The target was a nuclear transport factor 2 family protein from Sneathiella.

Target sequence: MENDQSKELIEGILGNIIEGKIEHVLPFLAEDVEVHICLGNQLYTDSFTATFMGHKGAMNFVTLHHHFLDLLKVIPTDFHQELNKVIVRGYLECRLTISGEKWISNWMQIWTFEGDQIRKIRMFSDFKQRATSKAPQTTRRLSSHISH

Starting binder sequence: DEDELVYLVINAAGGTAESPEEQEEYFEENKERIKALVEILKNDPEALRYFLGFALYIKENREA

Modelled complex:
């Protein structure tokens, strides 16, 4: 698969994932696709990992995030293809849906192709809080709790 | 247990909802999202592990 075709495919899939349209993504995923995610710095033991298997796993991953995070910005910045793998780096900005807290991450994903289908996606994110927008809401709730 | 998952979701996403009254308020404001999340978490152990890890990550990295 040529670099431009892989880039366009991945950008389209990411767009559909952001919009929660997993059904538009499934045809590009191998039946035994592995979606691996690592939170934090994977080089240290403090990292947390999980793996979502198959189309059901991929659907659960996307649906979980759709209900739990509002993705405000997802910006892929670099694409590097090596053989059957594409390394994608980027930036994201999201809001936790229940609390309204804003979080950001630089992220990296390694997409492994098997023919024209995606066999594995490994995702690495290191989320950091944007501190500016949550203090008044948290303070108001704490004040209400304490005064009663 | 579904009730335990509801509290887990509220605490993970709400951060500071520590009283039963605050937890109940969060649940009522976010009922459909919480139910959808619980449905996935109770039926997919890896989804549960991921959500717990994300919740812990948020809790440890949340600014005071």
């Amino acid at each position: 698969m040529e670099n431009d075709q892989s880039k366009e495919l991945i950008e389209g899939i990411l767009g559909n994932i952001i919009e929660g349209k997993i059904e538009h993504v499934l045809p590009f995923l191998a039946e035994d696709v592995e979606v691996h995610i690592c939170l934090g710095n994977q080089l240290y033991t403090d990292s947390f990992t999980a793996t979502f298997m198959g189309h059901k796993g991929a659907m659960n991953f996307v649906t979980l995030h759709h209900h739990f995070l509002d993705l405000l910005k997802v910006i892929p910045t670099d694409f590097h293809q090596e053989l059957n793998k594409v390394i994608v780096r980027g930036y994201l900005e999201c809001r936790l849906t229940i609390s309204g807290e804003k979080w950001i991450s630089n992220w990296m994903q390694i997409w492994t192709f098997e023919g024209d289908q995606i066999r594995k996606i490994r995702m690495f994110s290191d989320f950091k809080q944007r501190a500016t927008s949550k203090a008044p809401q948290t303070t108001r709730r704490l004040s209400s709790h304490i005064s009663h | 247990d579904e009730d335990e998952l509801v509290y887990l979701v509220i605490n993970a996403a709400g951060g500071t909802a520590e009283s039963p009254e605050e937890q109940e308020e969060y649940f009522e404001e976010n009922k459909e999202r919480i139910k959808a999340l619980v449905e996935i978490l109770k039926n997919d152990p890896e989804a549960l592990r991921y959500f717990l890890g994300f919740a812990l990550y948020i809790k440890e990295n949340r600014e005071a």

All structures and outcomes described here came from computational prediction, and none was measured in an experiment.

The substitution I58L, in binder helix 3, outperformed the starting design in silico. Ile58 had packed against target Leu96 and Trp103, whereas Leu58 kept Trp103 and reached Phe68 instead of Leu96. Binder Ala12 also gained contact with target Phe68. Branching farther from the backbone probably suited the space between these aromatic rings. This variant became the working design.

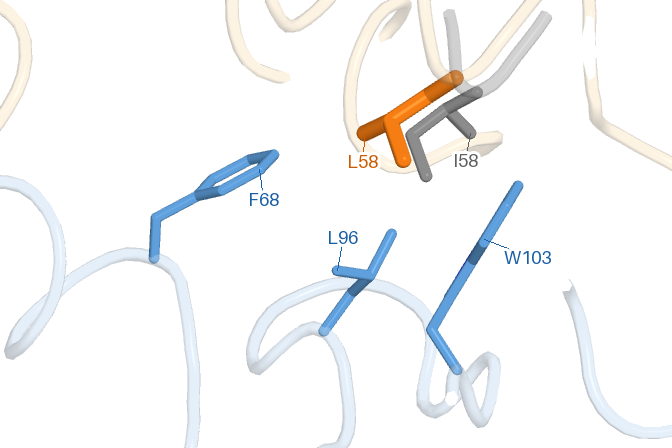
I58L with target Phe68, Leu96 and Trp103, showing the old side chain in gray, the new one in orange and target residues in blue. Throughout, dashed lines are the polar contacts of just the one model drawn; the text goes by what most predictions agree on, which may be fewer bonds.

Combining V9I in binder helix 1 with Y57T and L58I in helix 3 lowered predicted affinity. Tyr57 had packed against target Leu39, Gly40, Asp126 and Phe127 and hydrogen-bonded to the last two, but the short threonine only grazed them. Ile58 gave up target Phe68, Ile9 remained peripheral, and the pose shifted. The effects could not be separated, and all three substitutions were dropped.

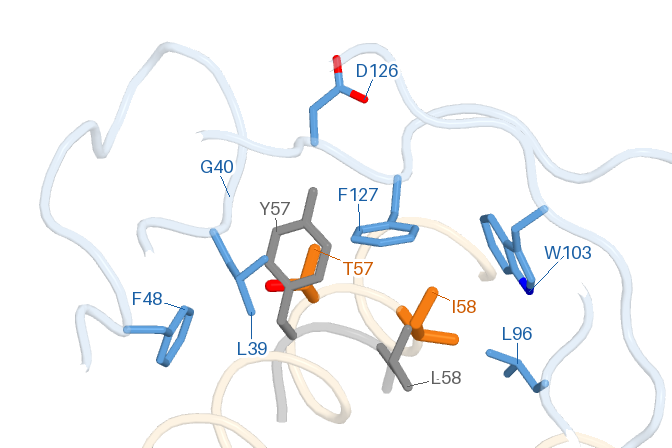
Y57T and L58I with target Leu39, Trp103, Asp126 and Phe127.

N43E, in binder helix 2, left the modelled interaction essentially unchanged. Asn43 had no stable target contact, and glutamate only brushed target Lys56, apparently too loosely for the opposite charges to matter. Asn43 was retained.

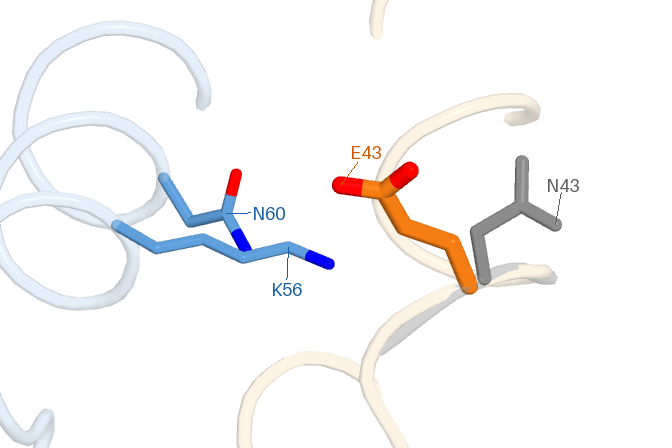
N43E with target Lys56 and Asn60.

R33H, also in helix 2, was computed to be favorable. Arg33 had packed against Thr97 in a target loop. Histidine preserved that contact while adding packing and a hydrogen bond to His67 on a target helix. The compact polar ring seemed well suited to bridging the two, and His33 joined Leu58 in the working design.

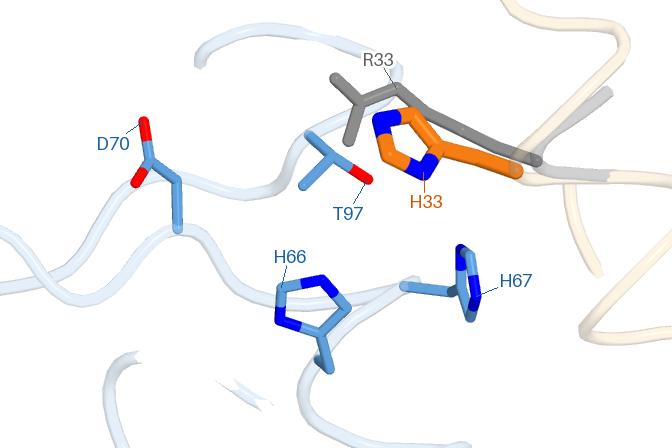
R33H with target His67 and Thr97.

With A13L in binder helix 1, the modelled interaction became weaker. Like alanine, leucine touched target Phe68 and Ile98 and hydrogen-bonded through its backbone to Ser99, and it additionally reached Leu96. However, binder Ala12 and Leu58 both lost target Phe68, suggesting that the extra bulk disturbed neighboring packing. Alanine was kept.

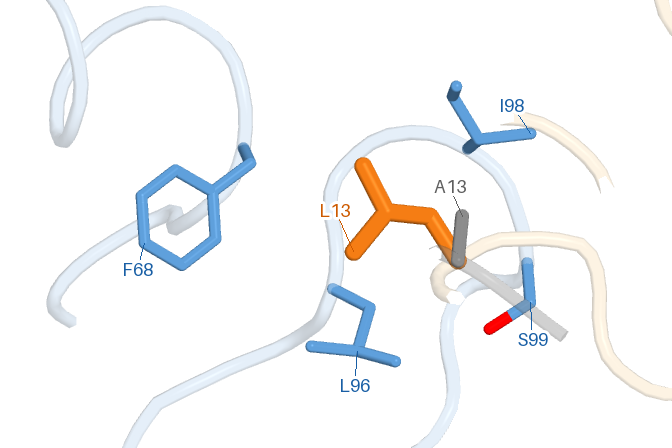
A13L with target Phe68, Leu96, Ile98 and Ser99.

N30R, in helix 2, made little difference to predicted affinity. Asn30 had rested against target Ile98, and arginine added packing on Thr97 and a hydrogen bond to its backbone. The cost of ordering a long, flexible side chain may have offset these gains. The working design stayed as it was.

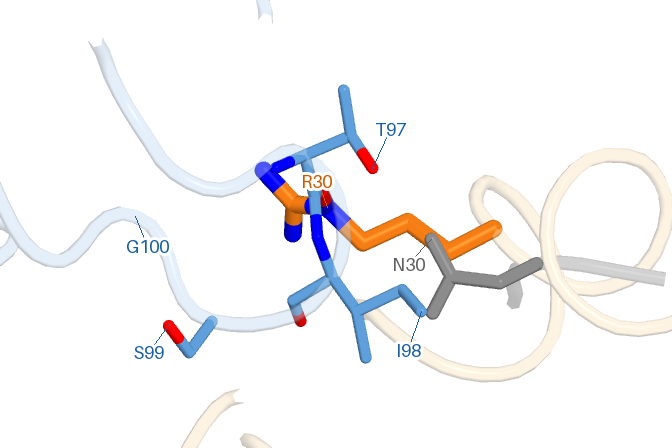
N30R with target Thr97 and Ile98.

The A47R variant, altered in helix 3, was expected to be a weaker binder. Ala47 had lain just within reach of target Phe52 and Leu64. Arginine packed on Phe52 and hydrogen-bonded to the Thr51 backbone, but the pose shifted, and binder Ala13 and Asn30 lost their hold on the target loop carrying Ile98. Accommodating the large side chain apparently cost contacts elsewhere, and it was not adopted.

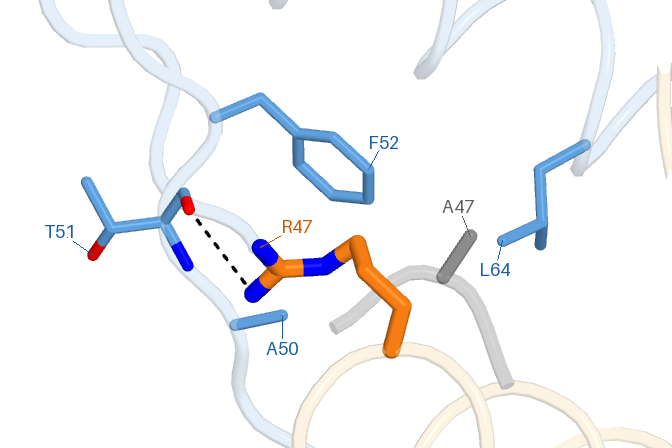
A47R with target Thr51, Phe52 and Leu64.

R62N, in the binder loop after helix 3, caused predicted affinity to fall sharply. Arg62 had packed against target Glu101 and Trp103 and formed a salt bridge with Glu101. Asparagine, shorter and uncharged, scarcely reached either, and neighboring binder Glu63 lost its contacts with target Gln129. Arginine's reach and flat, charged tip probably suited this pairing of an acid and an aromatic ring, and it was retained.

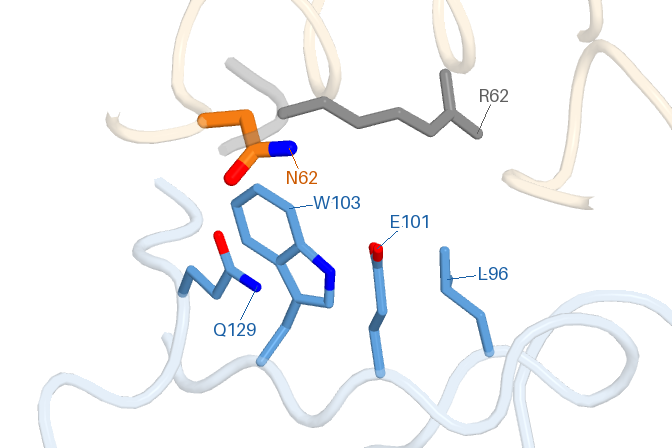
R62N with target Glu101, Trp103 and Gln129.

R49L, in helix 3, was computed to be roughly neutral. Arginine's hydrogen bond to the backbone of target Thr49 disappeared, and leucine only skimmed Phe48, which implied that the bond contributed little. The substitution was not carried forward.

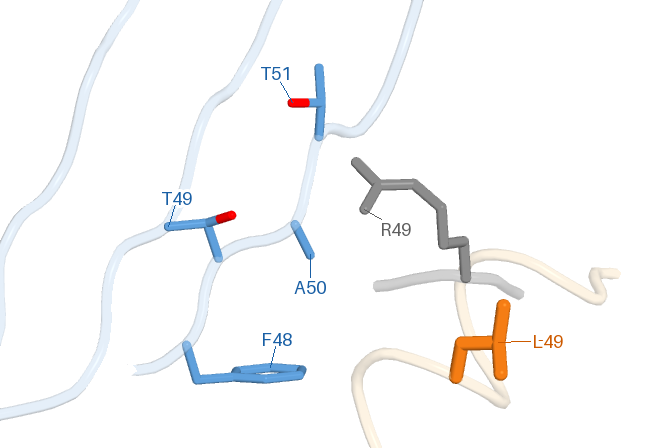
R49L with target Phe48 and Thr49.

Together, Y50H, F51H and F54N in helix 3 underperformed severely in silico. No reliable pose was obtained, so new contacts could not be assigned. Tyr50 had packed among target Ile37, Phe48, Ala50, Phe52, Leu64 and His65, Phe51 against Phe68, and Phe54 against Leu39, Phe68 and Phe127. Placing more polar groups on this largely hydrophobic surface probably undermined the interface core, although no single substitution could be blamed. The variant was discarded.

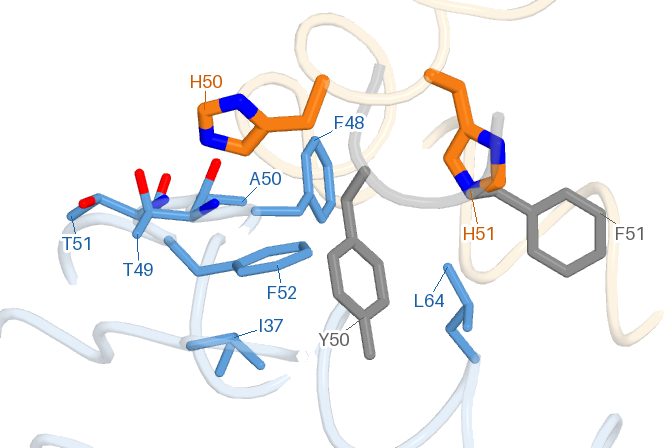
Y50H and F51H, laid onto the earlier design's pose, with target Ile37, Phe48, Phe52 and Leu64.

E46Q, near the start of helix 3, had no appreciable effect on predicted affinity. In the working design Glu46 made only glancing contact with target Ala50 and Thr51, and glutamine made none consistently. The charge seemed unimportant here, and Glu46 was left in place.

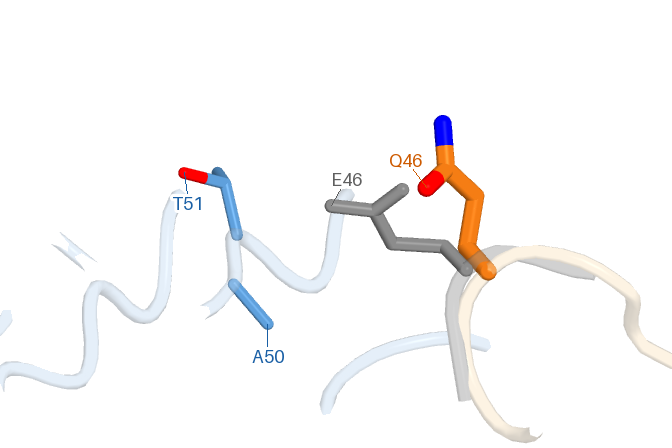
E46Q with target Ala50 and Thr51.

L58K, in helix 3, was computed to be strongly unfavorable. Lysine packed on target Leu96 and Trp103 and formed a salt bridge with Glu101, but abandoned Phe68, as did binder Ala12. The new ion pair probably could not repay the lost packing and the placement of a charge among hydrophobic residues. Leu58 was kept.

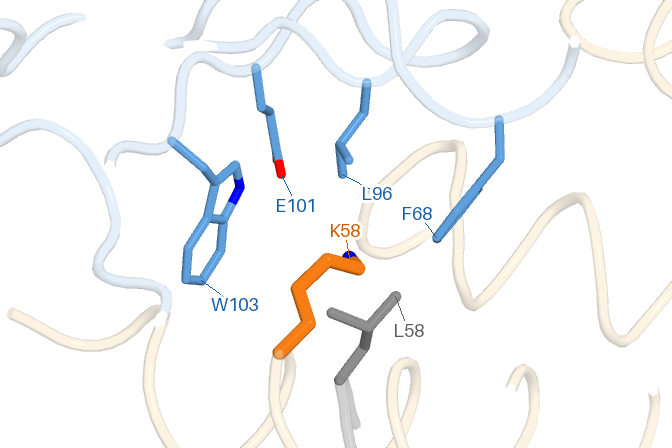
L58K with target Phe68, Leu96, Glu101 and Trp103.

Introducing L41F in helix 2 with R49N and F51Y in helix 3 made the modelled interaction much weaker. Phe41 packed on target Leu64, which leucine had only grazed, Asn49 lacked arginine's bond to target Thr49, and Tyr51 still touched target Phe68. Binder Ala12, Ala13 and Leu37 all lost Phe68. Since losing the Thr49 bond had been tolerated in R49L, crowding by the added ring or hydroxyl was a plausible but unisolated cause. None of the three was adopted.

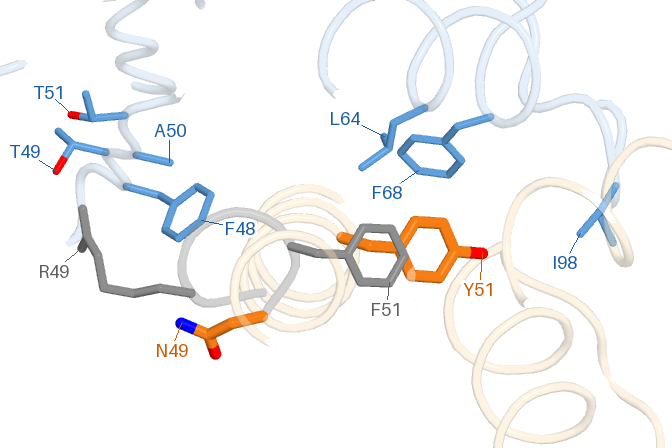
F51Y and R49N with target Phe48, Thr49, Leu64 and Phe68.

The variant carrying V9A in helix 1, N30M in helix 2 and R62K in the terminal loop was expected to be a far weaker binder. Ala9 lost valine's marginal contacts with target Phe68 and Ile98, while Met30 still packed on Ile98 and Lys62 retained both the Glu101 salt bridge and Trp103 packing. Elsewhere, binder Ala13, His33 and Ile34 lost contacts with the target loop from Thr97 to Ser99. That loosening may have contributed, but the local contacts did not explain so large a fall. The variant was set aside.

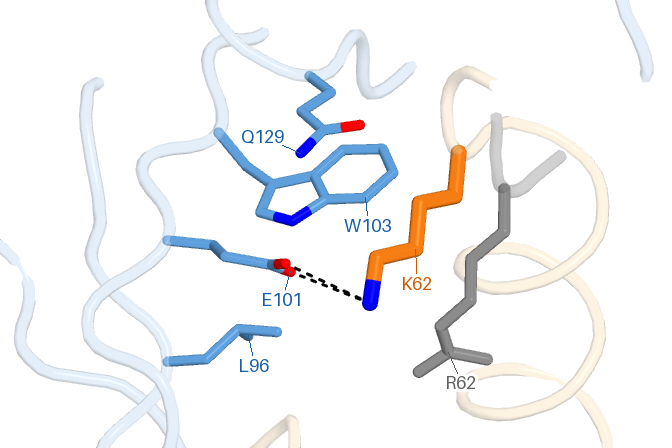
R62K with target Glu101 and Trp103.

With G14V in helix 1, N30H in helix 2 and Y57H in helix 3, predicted affinity rose. Val14, like glycine, lay at the margin near target Glu101, and it also grazed Ser99. His30 kept the packing on target Ile98 and added a hydrogen bond to its backbone. His57 packed less extensively than tyrosine but retained target Leu39 and hydrogen-bonded to the backbones of Asp126 and Phe127. Compact rings pairing with loop backbone may have helped, though no substitution could be credited alone. All three entered the working design.

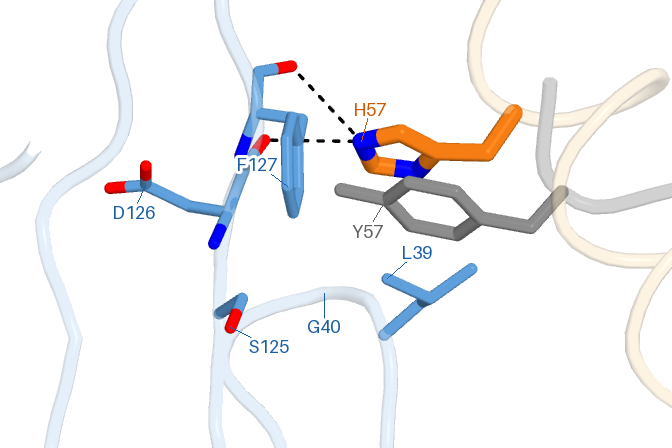
Y57H with target Leu39, Asp126 and Phe127.

Y26R, in helix 2, performed about as well as the working design in silico. Arginine preserved tyrosine's packing on target Ile98 and added a hydrogen bond to its backbone. As with N30R, an arginine bond to this loop brought no evident benefit, and Tyr26 remained.

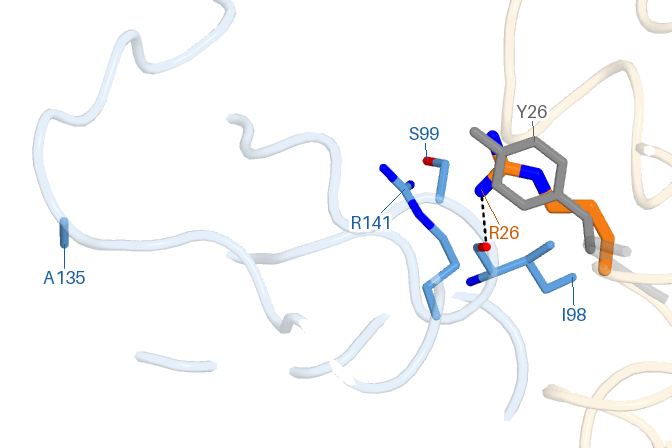
Y26R with target Ile98 and Ser99.

Y50L, in helix 3, left predicted affinity about level. Leucine lost tyrosine's hydrogen bond to target His65 and its packing on Leu39, Ala50 and His65, but kept Ile37, Phe52 and Leu64 and gained Thr49 and Phe61. Hydrophobic filling therefore seemed to matter more than the hydroxyl or ring. Tyr50 was retained.

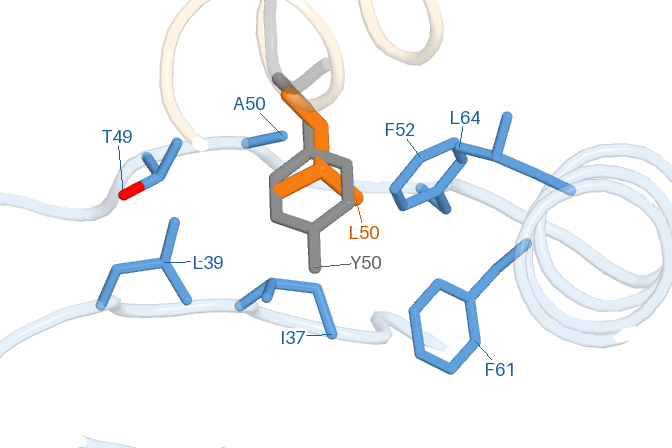
Y50L with target Ile37, Phe52, Phe61 and Leu64.

The best design overall carried G14V, N30H, R33H, Y57H and I58L. It far outperformed the starting design in silico, and its interface was predicted with confidence.

Final binder sequence: DEDELVYLVINAAVGTAESPEEQEEYFEEHKEHIKALVEILKNDPEALRYFLGFALHLKENREA

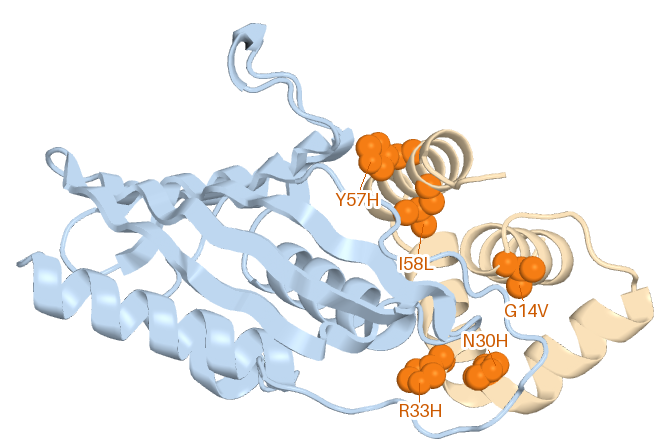
The whole final complex, with the target in pale blue, the binder in pale orange and side chains differing from the start as orange spheres.

Overall, the predictions favored a hydrophobic binder face at positions 37, 40, 50, 51, 54 and 58, covering target Ile37, Leu39, Phe52, Leu64, Phe68 and Trp103. Binder position 50 accepted tyrosine or leucine, while position 58 preferred leucine, which reached both target Phe68 and Trp103. Around this core, they favored binder His33 against target His67 and Arg62 against target Glu101 and Trp103, with His30 and His57 bonding to target loop backbone supported only jointly with Val14. Binder positions 26, 43, 46 and 49 tolerated the single substitutions tried, without gain. The predictions argued against bulk in place of binder Ala13 or Ala47, a short neutral residue at 62, lysine at 58 and a more polar core, and most unfavorable variants loosened the binder's hold on target Phe68 or the Ile98 loop.